Side-chain substitutions in a minibinder against HapK

The target was the REDY-like protein HapK from Flavobacteriaceae.

Target sequence: MAALVVLFNLKNNASQEAYEKWAITTDVPTASNMSSVDSFKVFKLGTIMGTNNTSPFQYCEVLEINDMTKLGEEVTSETMQKVAAEFQEFADNPTFIISEQIA

Starting binder, the first reference: SKLARDLRKAARKAEKDAEALQDLVNKVRDAYDEAMRSGSEGSIMALARSIANLGQSAKFYTDFLIALLEMALKNN

The predicted pose of the binder on its target:
């Protein structure tokens, strides 16, 4: 089992409310329809425990992937191109991290 | 062989990437034609966004393909 972990802040001109509404109504439902995706969750990151500091990233996405090659094919669809373009309008240089489940 | 199968899968993904990038290039061309016709600030900004989308998609598809190839090598 692999996971795609995405860490990002919103662009200065992007609204948190607008992004969260779009993620709930569009991003998560659309990406969850890909057969390679078993789970897609978006986390709003808050305070670092034991500190007065907020997380350096506002959001974390975790996608559980059952087939990485299939995911690579599915993200090229016209539908996913549109969703990716919309995500780009919100996210500031997102970091995509390929991970391996160890437990 | 397992490696040969993985390489064929990567080649198929690369072909789909090329098709998707061609679609994005066509969208840039359409946005360019509209910006030339209209000259409006909105149409010029839409052109800029379409170029940015093309560049970011090309980077993502390329990075992902390389990651798939690296995983194939590790598993052989």
């Amino acid at each position: 089992m692999a996971a795609l972990v995405v860490l990002f802040n919103l662009k200065n001109n992007a609204s948190q409310e607008a992004y969260e509404k779009w993620a709930i109504t569009t991003d998560v439902p659309t990406a969850s329809n890909m057969s390679s995706v078993d789970s897609f969750k978006v986390f709003k990151l808050g305070t670092i425990m034991g500190t007065n500091n907020t997380s350096p990233f506002q959001y974390c996405e975790v996608l559980e992937i059952n087939d990485m090659t299939k995911l690579g094919e599915e993200v090229t669809s016209e539908t996913m191109q549109k969703v990716a373009a919309e995500f780009q309008e919100f996210a500031d240089n997102p970091t995509f991290i390929i991970s391996e489940q160890i437990a | 062989s397992k490696l040969a199968r993985d390489l064929r899968k990567a080649a198929r993904k690369a072909e789909k990437d090329a098709e998707a990038l061609q679609d994005l290039v066509n969208k840039v061309r359409d946005a360019y034609d509209e910006a030339m016709r209209s000259g409006s600030e909105g149409s010029i900004m839409a052109l800029a966004r379409s170029i940015a989308n093309l560049g970011q998609s090309a980077k993502f598809y390329t990075d992902f393909l390389i990651a798939l190839l690296e995983m194939a090598l590790k598993n052989n």

All structures and binding effects described here were predicted by computation, and none was measured in a laboratory.

After the substitution of leucine 24 to alanine in its first helix, the binder was predicted to hold the target far more loosely than the reference did. Leu24 had rested against target Gln81, and the mutant could not be placed reliably. Alanine was probably too short to supply that packing.

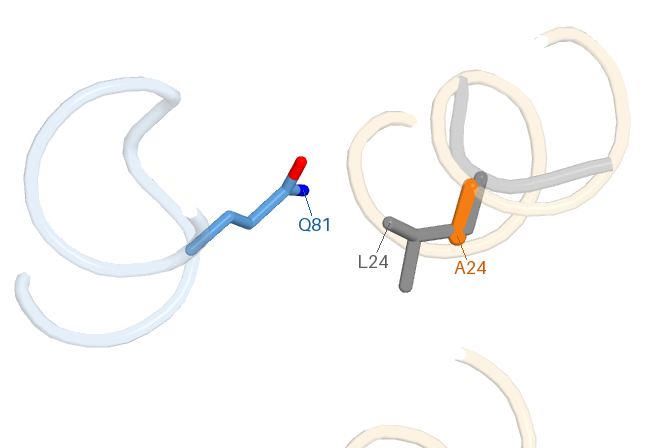
Leucine 24 to alanine is overlaid on the reference pose, with the old side chain gray, the new one orange and target Gln81 blue. The close-ups each come from a single predicted structure, whose polar contacts are dashed; a bond that most other predictions lack is treated as absent in the text.

Predicted affinity after changing lysine 16 to asparagine, also in the first helix, was essentially unchanged. Lys16 had grazed target Thr76, whereas asparagine lay against it and made a backbone hydrogen bond to target Gln81. The added contacts brought no evident benefit, and lysine stayed.

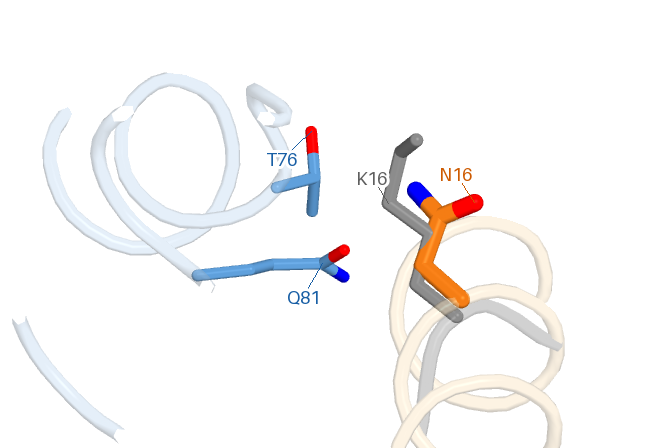
Lysine 16 to asparagine is shown in the mutant's pose beside target Thr76 and Gln81.

For phenylalanine 60 to histidine, in the second helix, modelled binding was far weaker than that of the reference. Phe60 had leaned on target Phe96, and no dependable complex emerged with histidine. A smaller, more polar ring presumably suited this hydrophobic spot poorly.

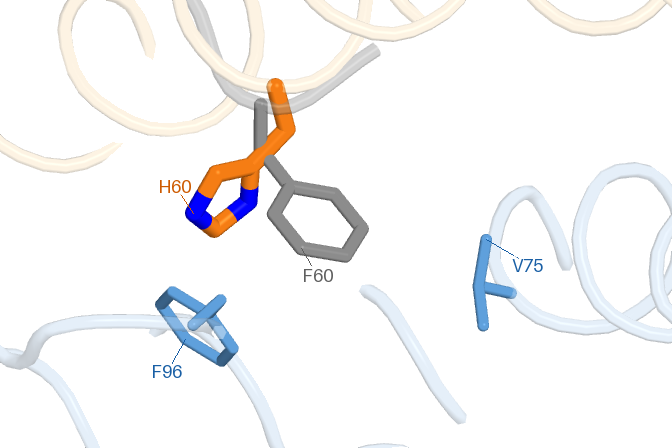
Phenylalanine 60 to histidine is overlaid on the reference pose near target Val75 and Phe96.

The computed effect of aspartate 23 to arginine, in the first helix, was strongly beneficial. Aspartate had hardly reached target Gln81, but arginine hydrogen-bonded to it and to the backbone of target Thr76. Binder Tyr61 also gained a hydrogen bond to Gln81. Arginine's length and hydrogen-bond donors likely explained the gain, and this mutant became the reference.

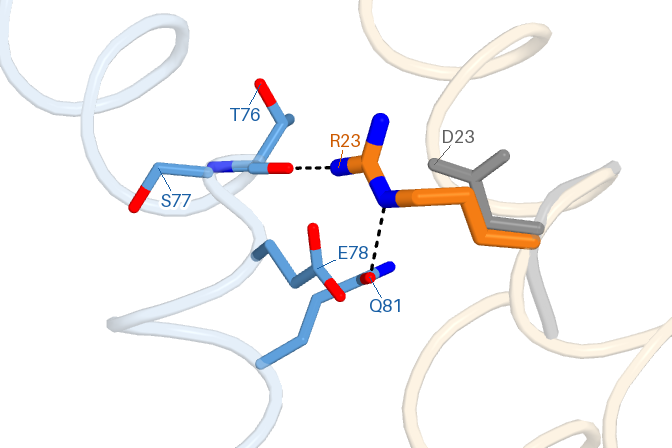
Aspartate 23 to arginine is shown with target Thr76, Ser77, Glu78 and Gln81.

In the mutant combining arginine 49 to asparagine, phenylalanine 60 to tryptophan and phenylalanine 64 to lysine, the predicted interaction was greatly weakened. In the second helix, Arg49 had met target Glu89, Phe60 target Phe96, and Phe64 target Met68, Leu71 and Gly72. Lysine's charge on that last, nonpolar patch was a plausible cause, but the mutant had no trustworthy placement and the substitutions could not be separated.

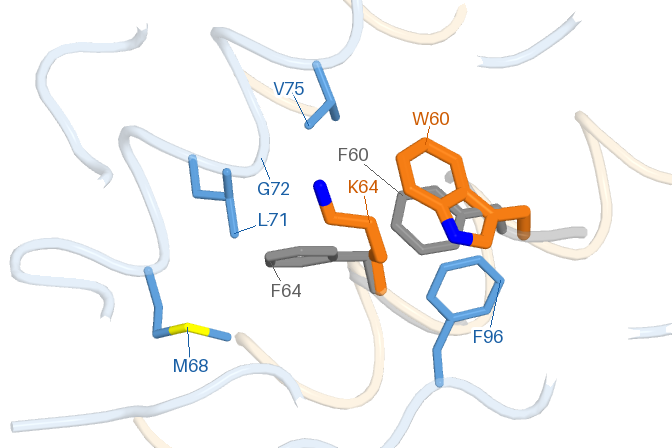
Phenylalanine 64 to lysine and phenylalanine 60 to tryptophan are overlaid on the reference pose near target Met68, Leu71 and Phe96.

A mutant with alanine 20 to threonine, phenylalanine 60 to tyrosine and phenylalanine 64 to lysine was expected to come out far behind the reference. Its binding geometry was uncertain. Ala20 had sat against target Thr76, with a backbone hydrogen bond to target Gln81, and threonine may have crowded it. Binder Lys64 was again a suspect, though not an isolated one.

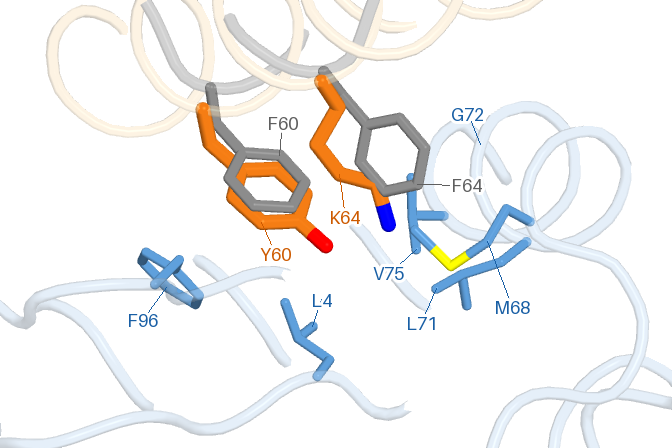
Phenylalanine 64 to lysine and phenylalanine 60 to tyrosine are overlaid on the reference pose near target Met68, Leu71 and Phe96.

After arginine 23 to isoleucine, the binder was predicted to grip far more loosely than the reference. The hydrogen bonds to target Thr76 and Gln81 vanished, and isoleucine found no lasting contact. This suggested that the position needed polar reach more than hydrophobic bulk.

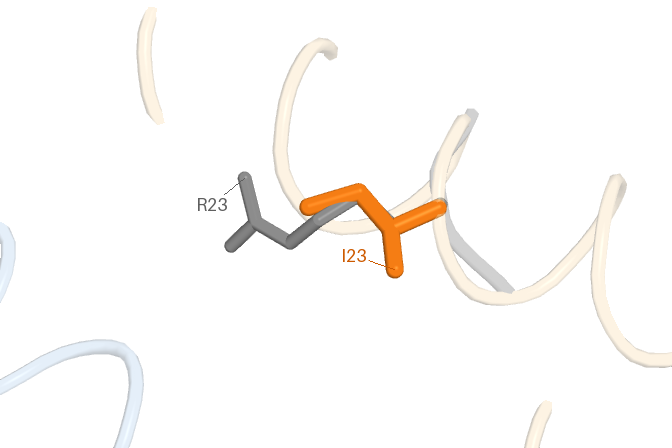
Arginine 23 to isoleucine is shown in the mutant's pose, with no target residue near enough to draw.

Computed affinity after aspartate 17 to leucine, arginine 23 to serine and glutamine 56 to histidine was sharply reduced. Leu17 lost aspartate's faint contact with target Gly72 and Thr76, Ser23 only brushed target Gln81, and His56 lay against target Gln88 as glutamine had. Binder Lys9 left target Thr69, while binder Lys13 shifted from target Gly72 to Thr69 and a salt bridge with Glu73. Given the isoleucine result, losing Arg23 was the likeliest cause.

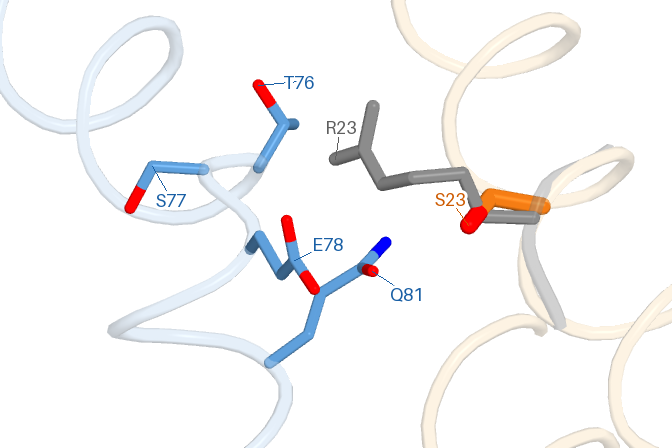
Arginine 23 to serine is shown with target Thr76, Ser77, Glu78 and Gln81.

For lysine 13 to valine, in the first helix, modelled binding was stronger than that of the reference. Lysine had touched target Gly72, while valine covered both Gly72 and Thr69. Binder Lys16 also settled onto target Thr76, and Arg23 gained a salt bridge with target Glu78. A compact nonpolar group seemed to fit the shallow surface around the glycine, and this mutant became the reference.

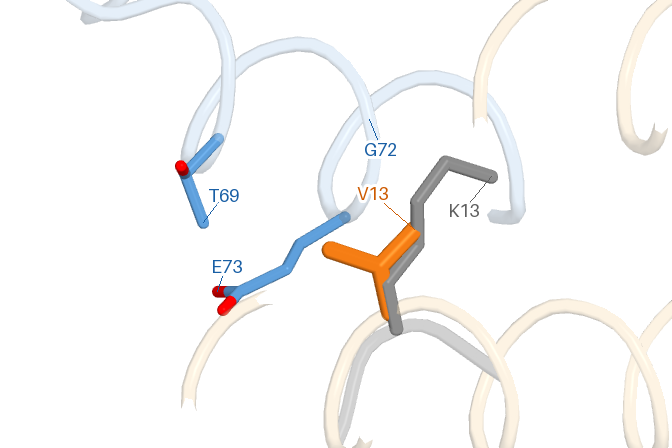
Lysine 13 to valine is shown with target Thr69, Gly72 and Glu73.

No appreciable effect on affinity was expected from glutamine 56 to phenylalanine, in the second helix. Glutamine had contacted target Gln88, and the ring additionally reached target Phe87, Pro94 and Phe96. The contacts did not explain why this broader packing gave no gain, and the reference stood.

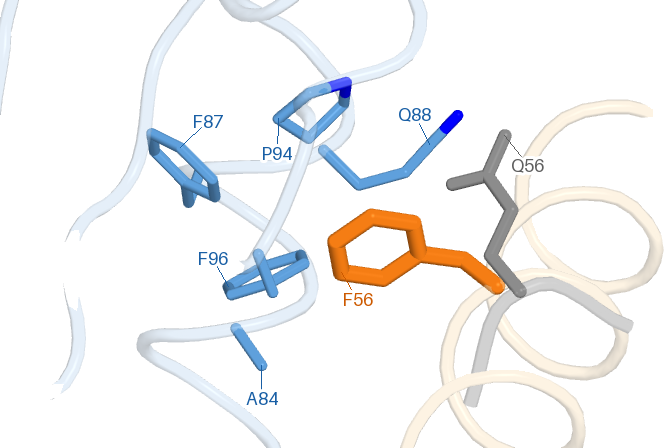
Glutamine 56 to phenylalanine is shown with target Phe87, Gln88, Pro94 and Phe96.

In the arginine 12 to asparagine mutant, the predicted interaction was preserved. Either side chain at this first-helix position only skimmed target Glu73, although binder Lys16 now lay against that glutamate. Position 12 appeared peripheral, and the substitution was not kept.

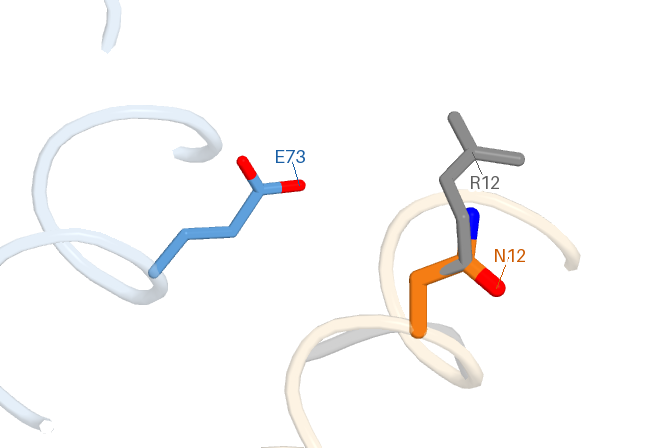
Arginine 12 to asparagine is shown beside target Glu73.

Glutamine 56 to asparagine was expected to come out level with the reference. The shorter amide still met target Gln88, and binder Arg12 gained contact with target Glu73. Glutamine's extra length apparently mattered little, and the reference was retained.

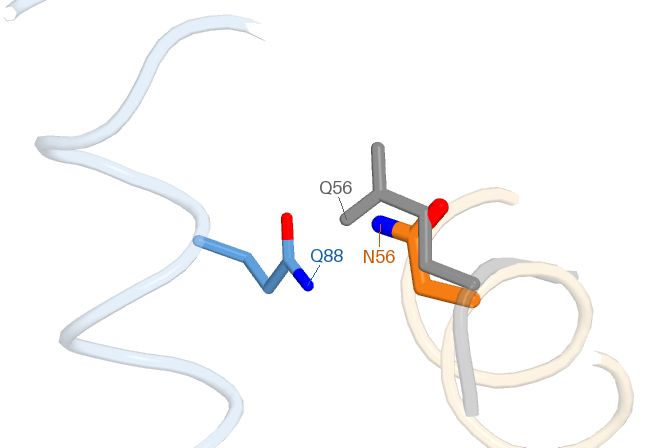
Glutamine 56 to asparagine is shown beside target Gln88.

After alanine 67 to leucine, in the second helix, the binder was predicted to hold on about as tightly as the reference. Leucine nestled against target Ile98, a strand residue that alanine had scarcely reached. The hydrophobic pairing was tolerated without clear benefit and was not carried forward.

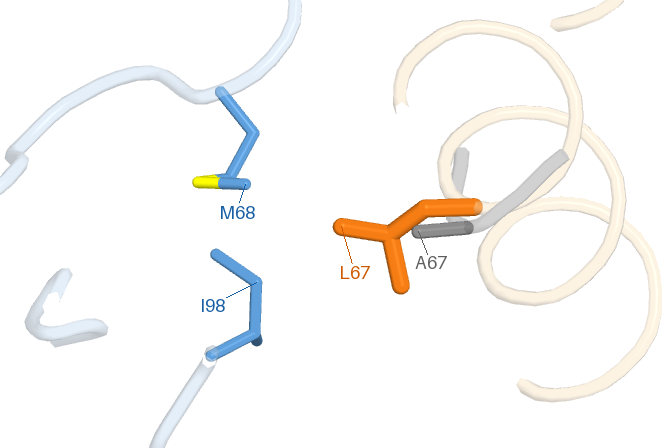
Alanine 67 to leucine is shown with target Met68 and Ile98.

Predicted affinity after lysine 16 to serine, glutamine 56 to histidine and serine 57 to tyrosine was greatly reduced. Ser16 replaced packing against target Thr76 with a hydrogen bond and touched target Glu73, while His56 stayed on target Gln88. Ser57 had only grazed Gln88, but tyrosine pressed against target Gln81, Ala84 and Ala85 and hydrogen-bonded to the backbone of Gln81 and Ala85. These richer contacts did not account for the loss.

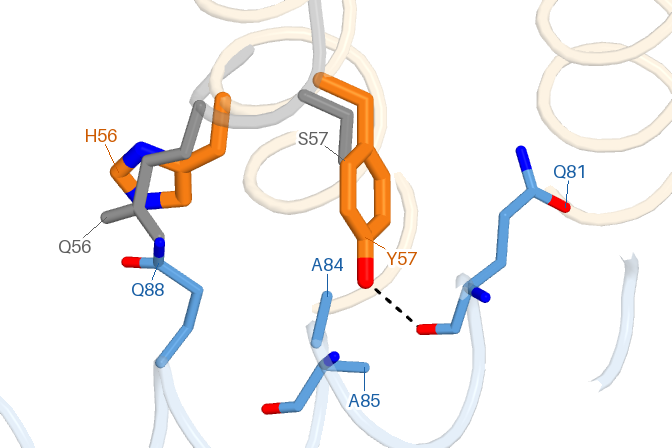
Serine 57 to tyrosine and glutamine 56 to histidine are shown with target Gln81, Ala84, Ala85 and Gln88.

For phenylalanine 60 to isoleucine, modelled binding was weaker than that of the reference. Isoleucine still reached target Phe96, but offered no aromatic face. Together with the histidine mutant, this suggested a preference for a side chain that was both aromatic and nonpolar.

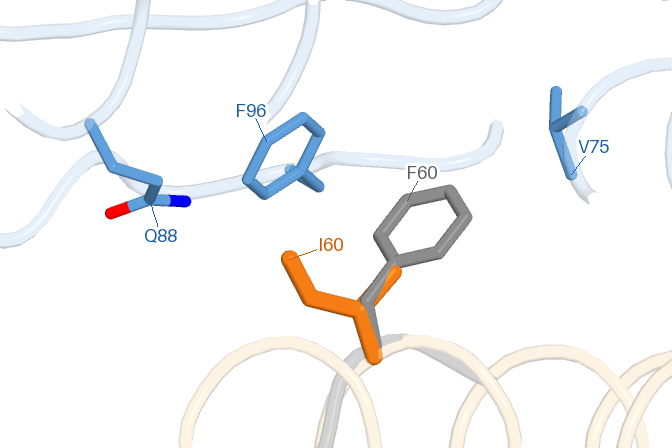
Phenylalanine 60 to isoleucine is shown with target Val75, Gln88 and Phe96.

The computed effect of combining arginine 23 to valine, arginine 49 to glycine and leucine 68 to lysine was severely detrimental. No credible bound arrangement was found. Arg23 had bonded to target Thr76, Glu78 and Gln81, Arg49 had met target Glu89, and Leu68 had covered target Met68 and Thr69. Lost polar bonds, a helix-loosening glycine and a charge beside methionine could each have contributed.

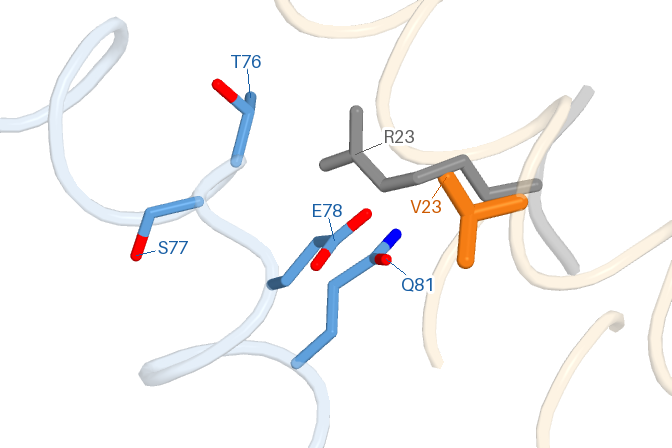
Arginine 23 to valine is overlaid on the reference pose near target Thr76, Glu78 and Gln81.

In the mutant with lysine 16 to leucine, alanine 52 to lysine and glutamine 56 to phenylalanine, the predicted interaction was much weakened. Lys16 had rested on target Thr76 and Gln56 on target Gln88, while Ala52 had made no stable contact. The mutant's placement was unresolved. Since Phe56 alone had been neutral, suspicion fell on the other substitutions or on the combination.

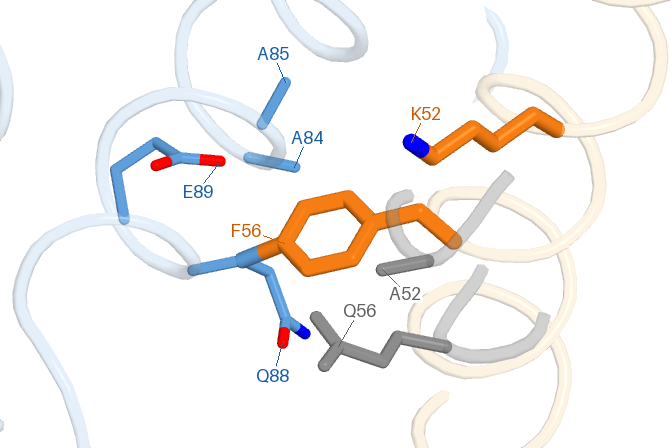
Glutamine 56 to phenylalanine and alanine 52 to lysine are shown with target Ala84, Ala85, Gln88 and Glu89.

A mutant with alanine 10 to isoleucine, aspartate 17 to methionine and glutamine 56 to phenylalanine was expected to come out ahead of the reference. Position 10 had no persistent target contact before or after. Met17 lay across target Gly72 and Thr76, which aspartate had only brushed, and Phe56 again extended from target Gln88 to Phe87, Pro94 and Phe96. Binder Lys16 gained contact with target Glu73, while binder Tyr61 lost its packing against Thr76. Replacing a charge with a flexible nonpolar chain at position 17 may have helped, but no mutant isolated it. All three substitutions entered the reference.

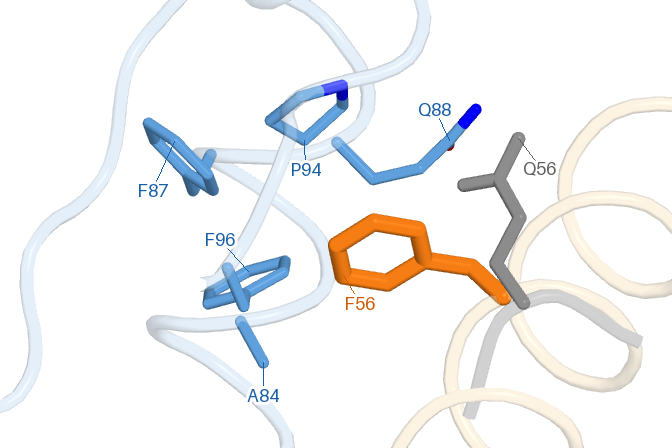
Glutamine 56 to phenylalanine is shown among target Ala84, Phe87, Gln88, Pro94 and Phe96.

After asparagine 53 to phenylalanine, in the second helix, the binder was predicted to hold the target about as tightly as the reference did. Asparagine had touched target Ala85, and the ring added target Gln81 and Ala84, but binder Phe56 lost target Phe87. These changes may have offset each other, and asparagine stayed.

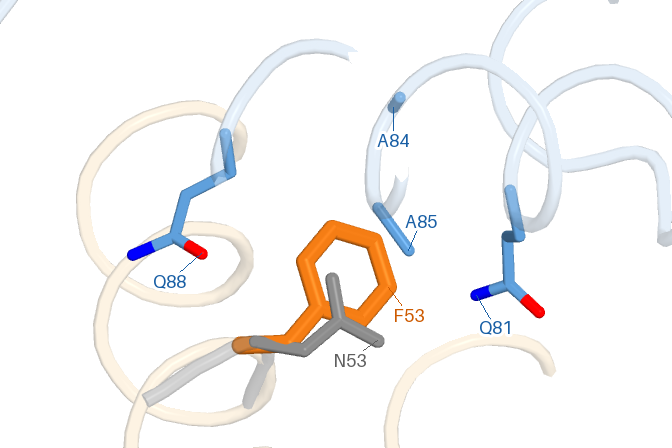
Asparagine 53 to phenylalanine is shown with target Gln81, Ala84, Ala85 and Gln88.

The best design overall carried alanine 10 to isoleucine, lysine 13 to valine, aspartate 17 to methionine, aspartate 23 to arginine and glutamine 56 to phenylalanine. It was predicted to bind far better than the start, and its interface was modelled with confidence.

Final sequence: SKLARDLRKIARVAEKMAEALQRLVNKVRDAYDEAMRSGSEGSIMALARSIANLGFSAKFYTDFLIALLEMALKNN

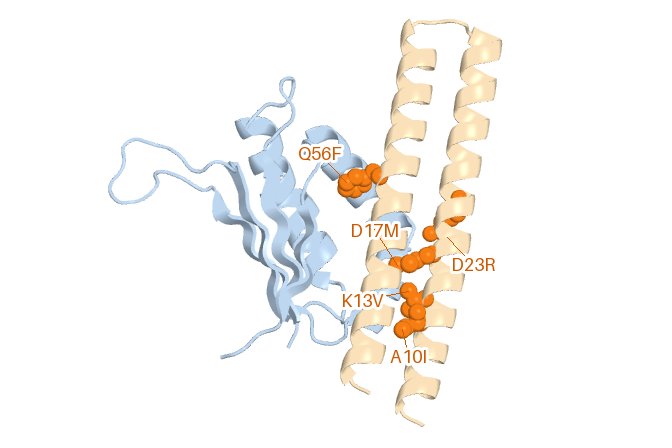
The final complex is shown with the target pale blue, the binder pale orange and the side chains that differ from the start as orange spheres.

On the binder's first helix, the predictions favored arginine at 23, long enough to bond with target Thr76, Glu78 and Gln81, and leucine at 24 against Gln81. They also favored a compact nonpolar valine at 13 over target Thr69 and Gly72. Met17 was favored only as part of a set with Ile10 and Phe56.

On the second helix, the predictions favored phenylalanine at 60 against target Phe96. The best design also kept hydrophobic Phe64, Leu68 and Met71 around target Met68, a hydrogen bond from Tyr61 to target Gln81, and salt bridges from Arg49 and Lys74 to target Glu89 and Glu100, although none of these was tested alone. The predictions argued against replacing Arg23, shrinking Leu24, making position 60 polar or aliphatic and, less certainly, placing lysine at 64 or 68. Larger side chains at 53, 56 or 67 added contact but did not by themselves improve predicted binding.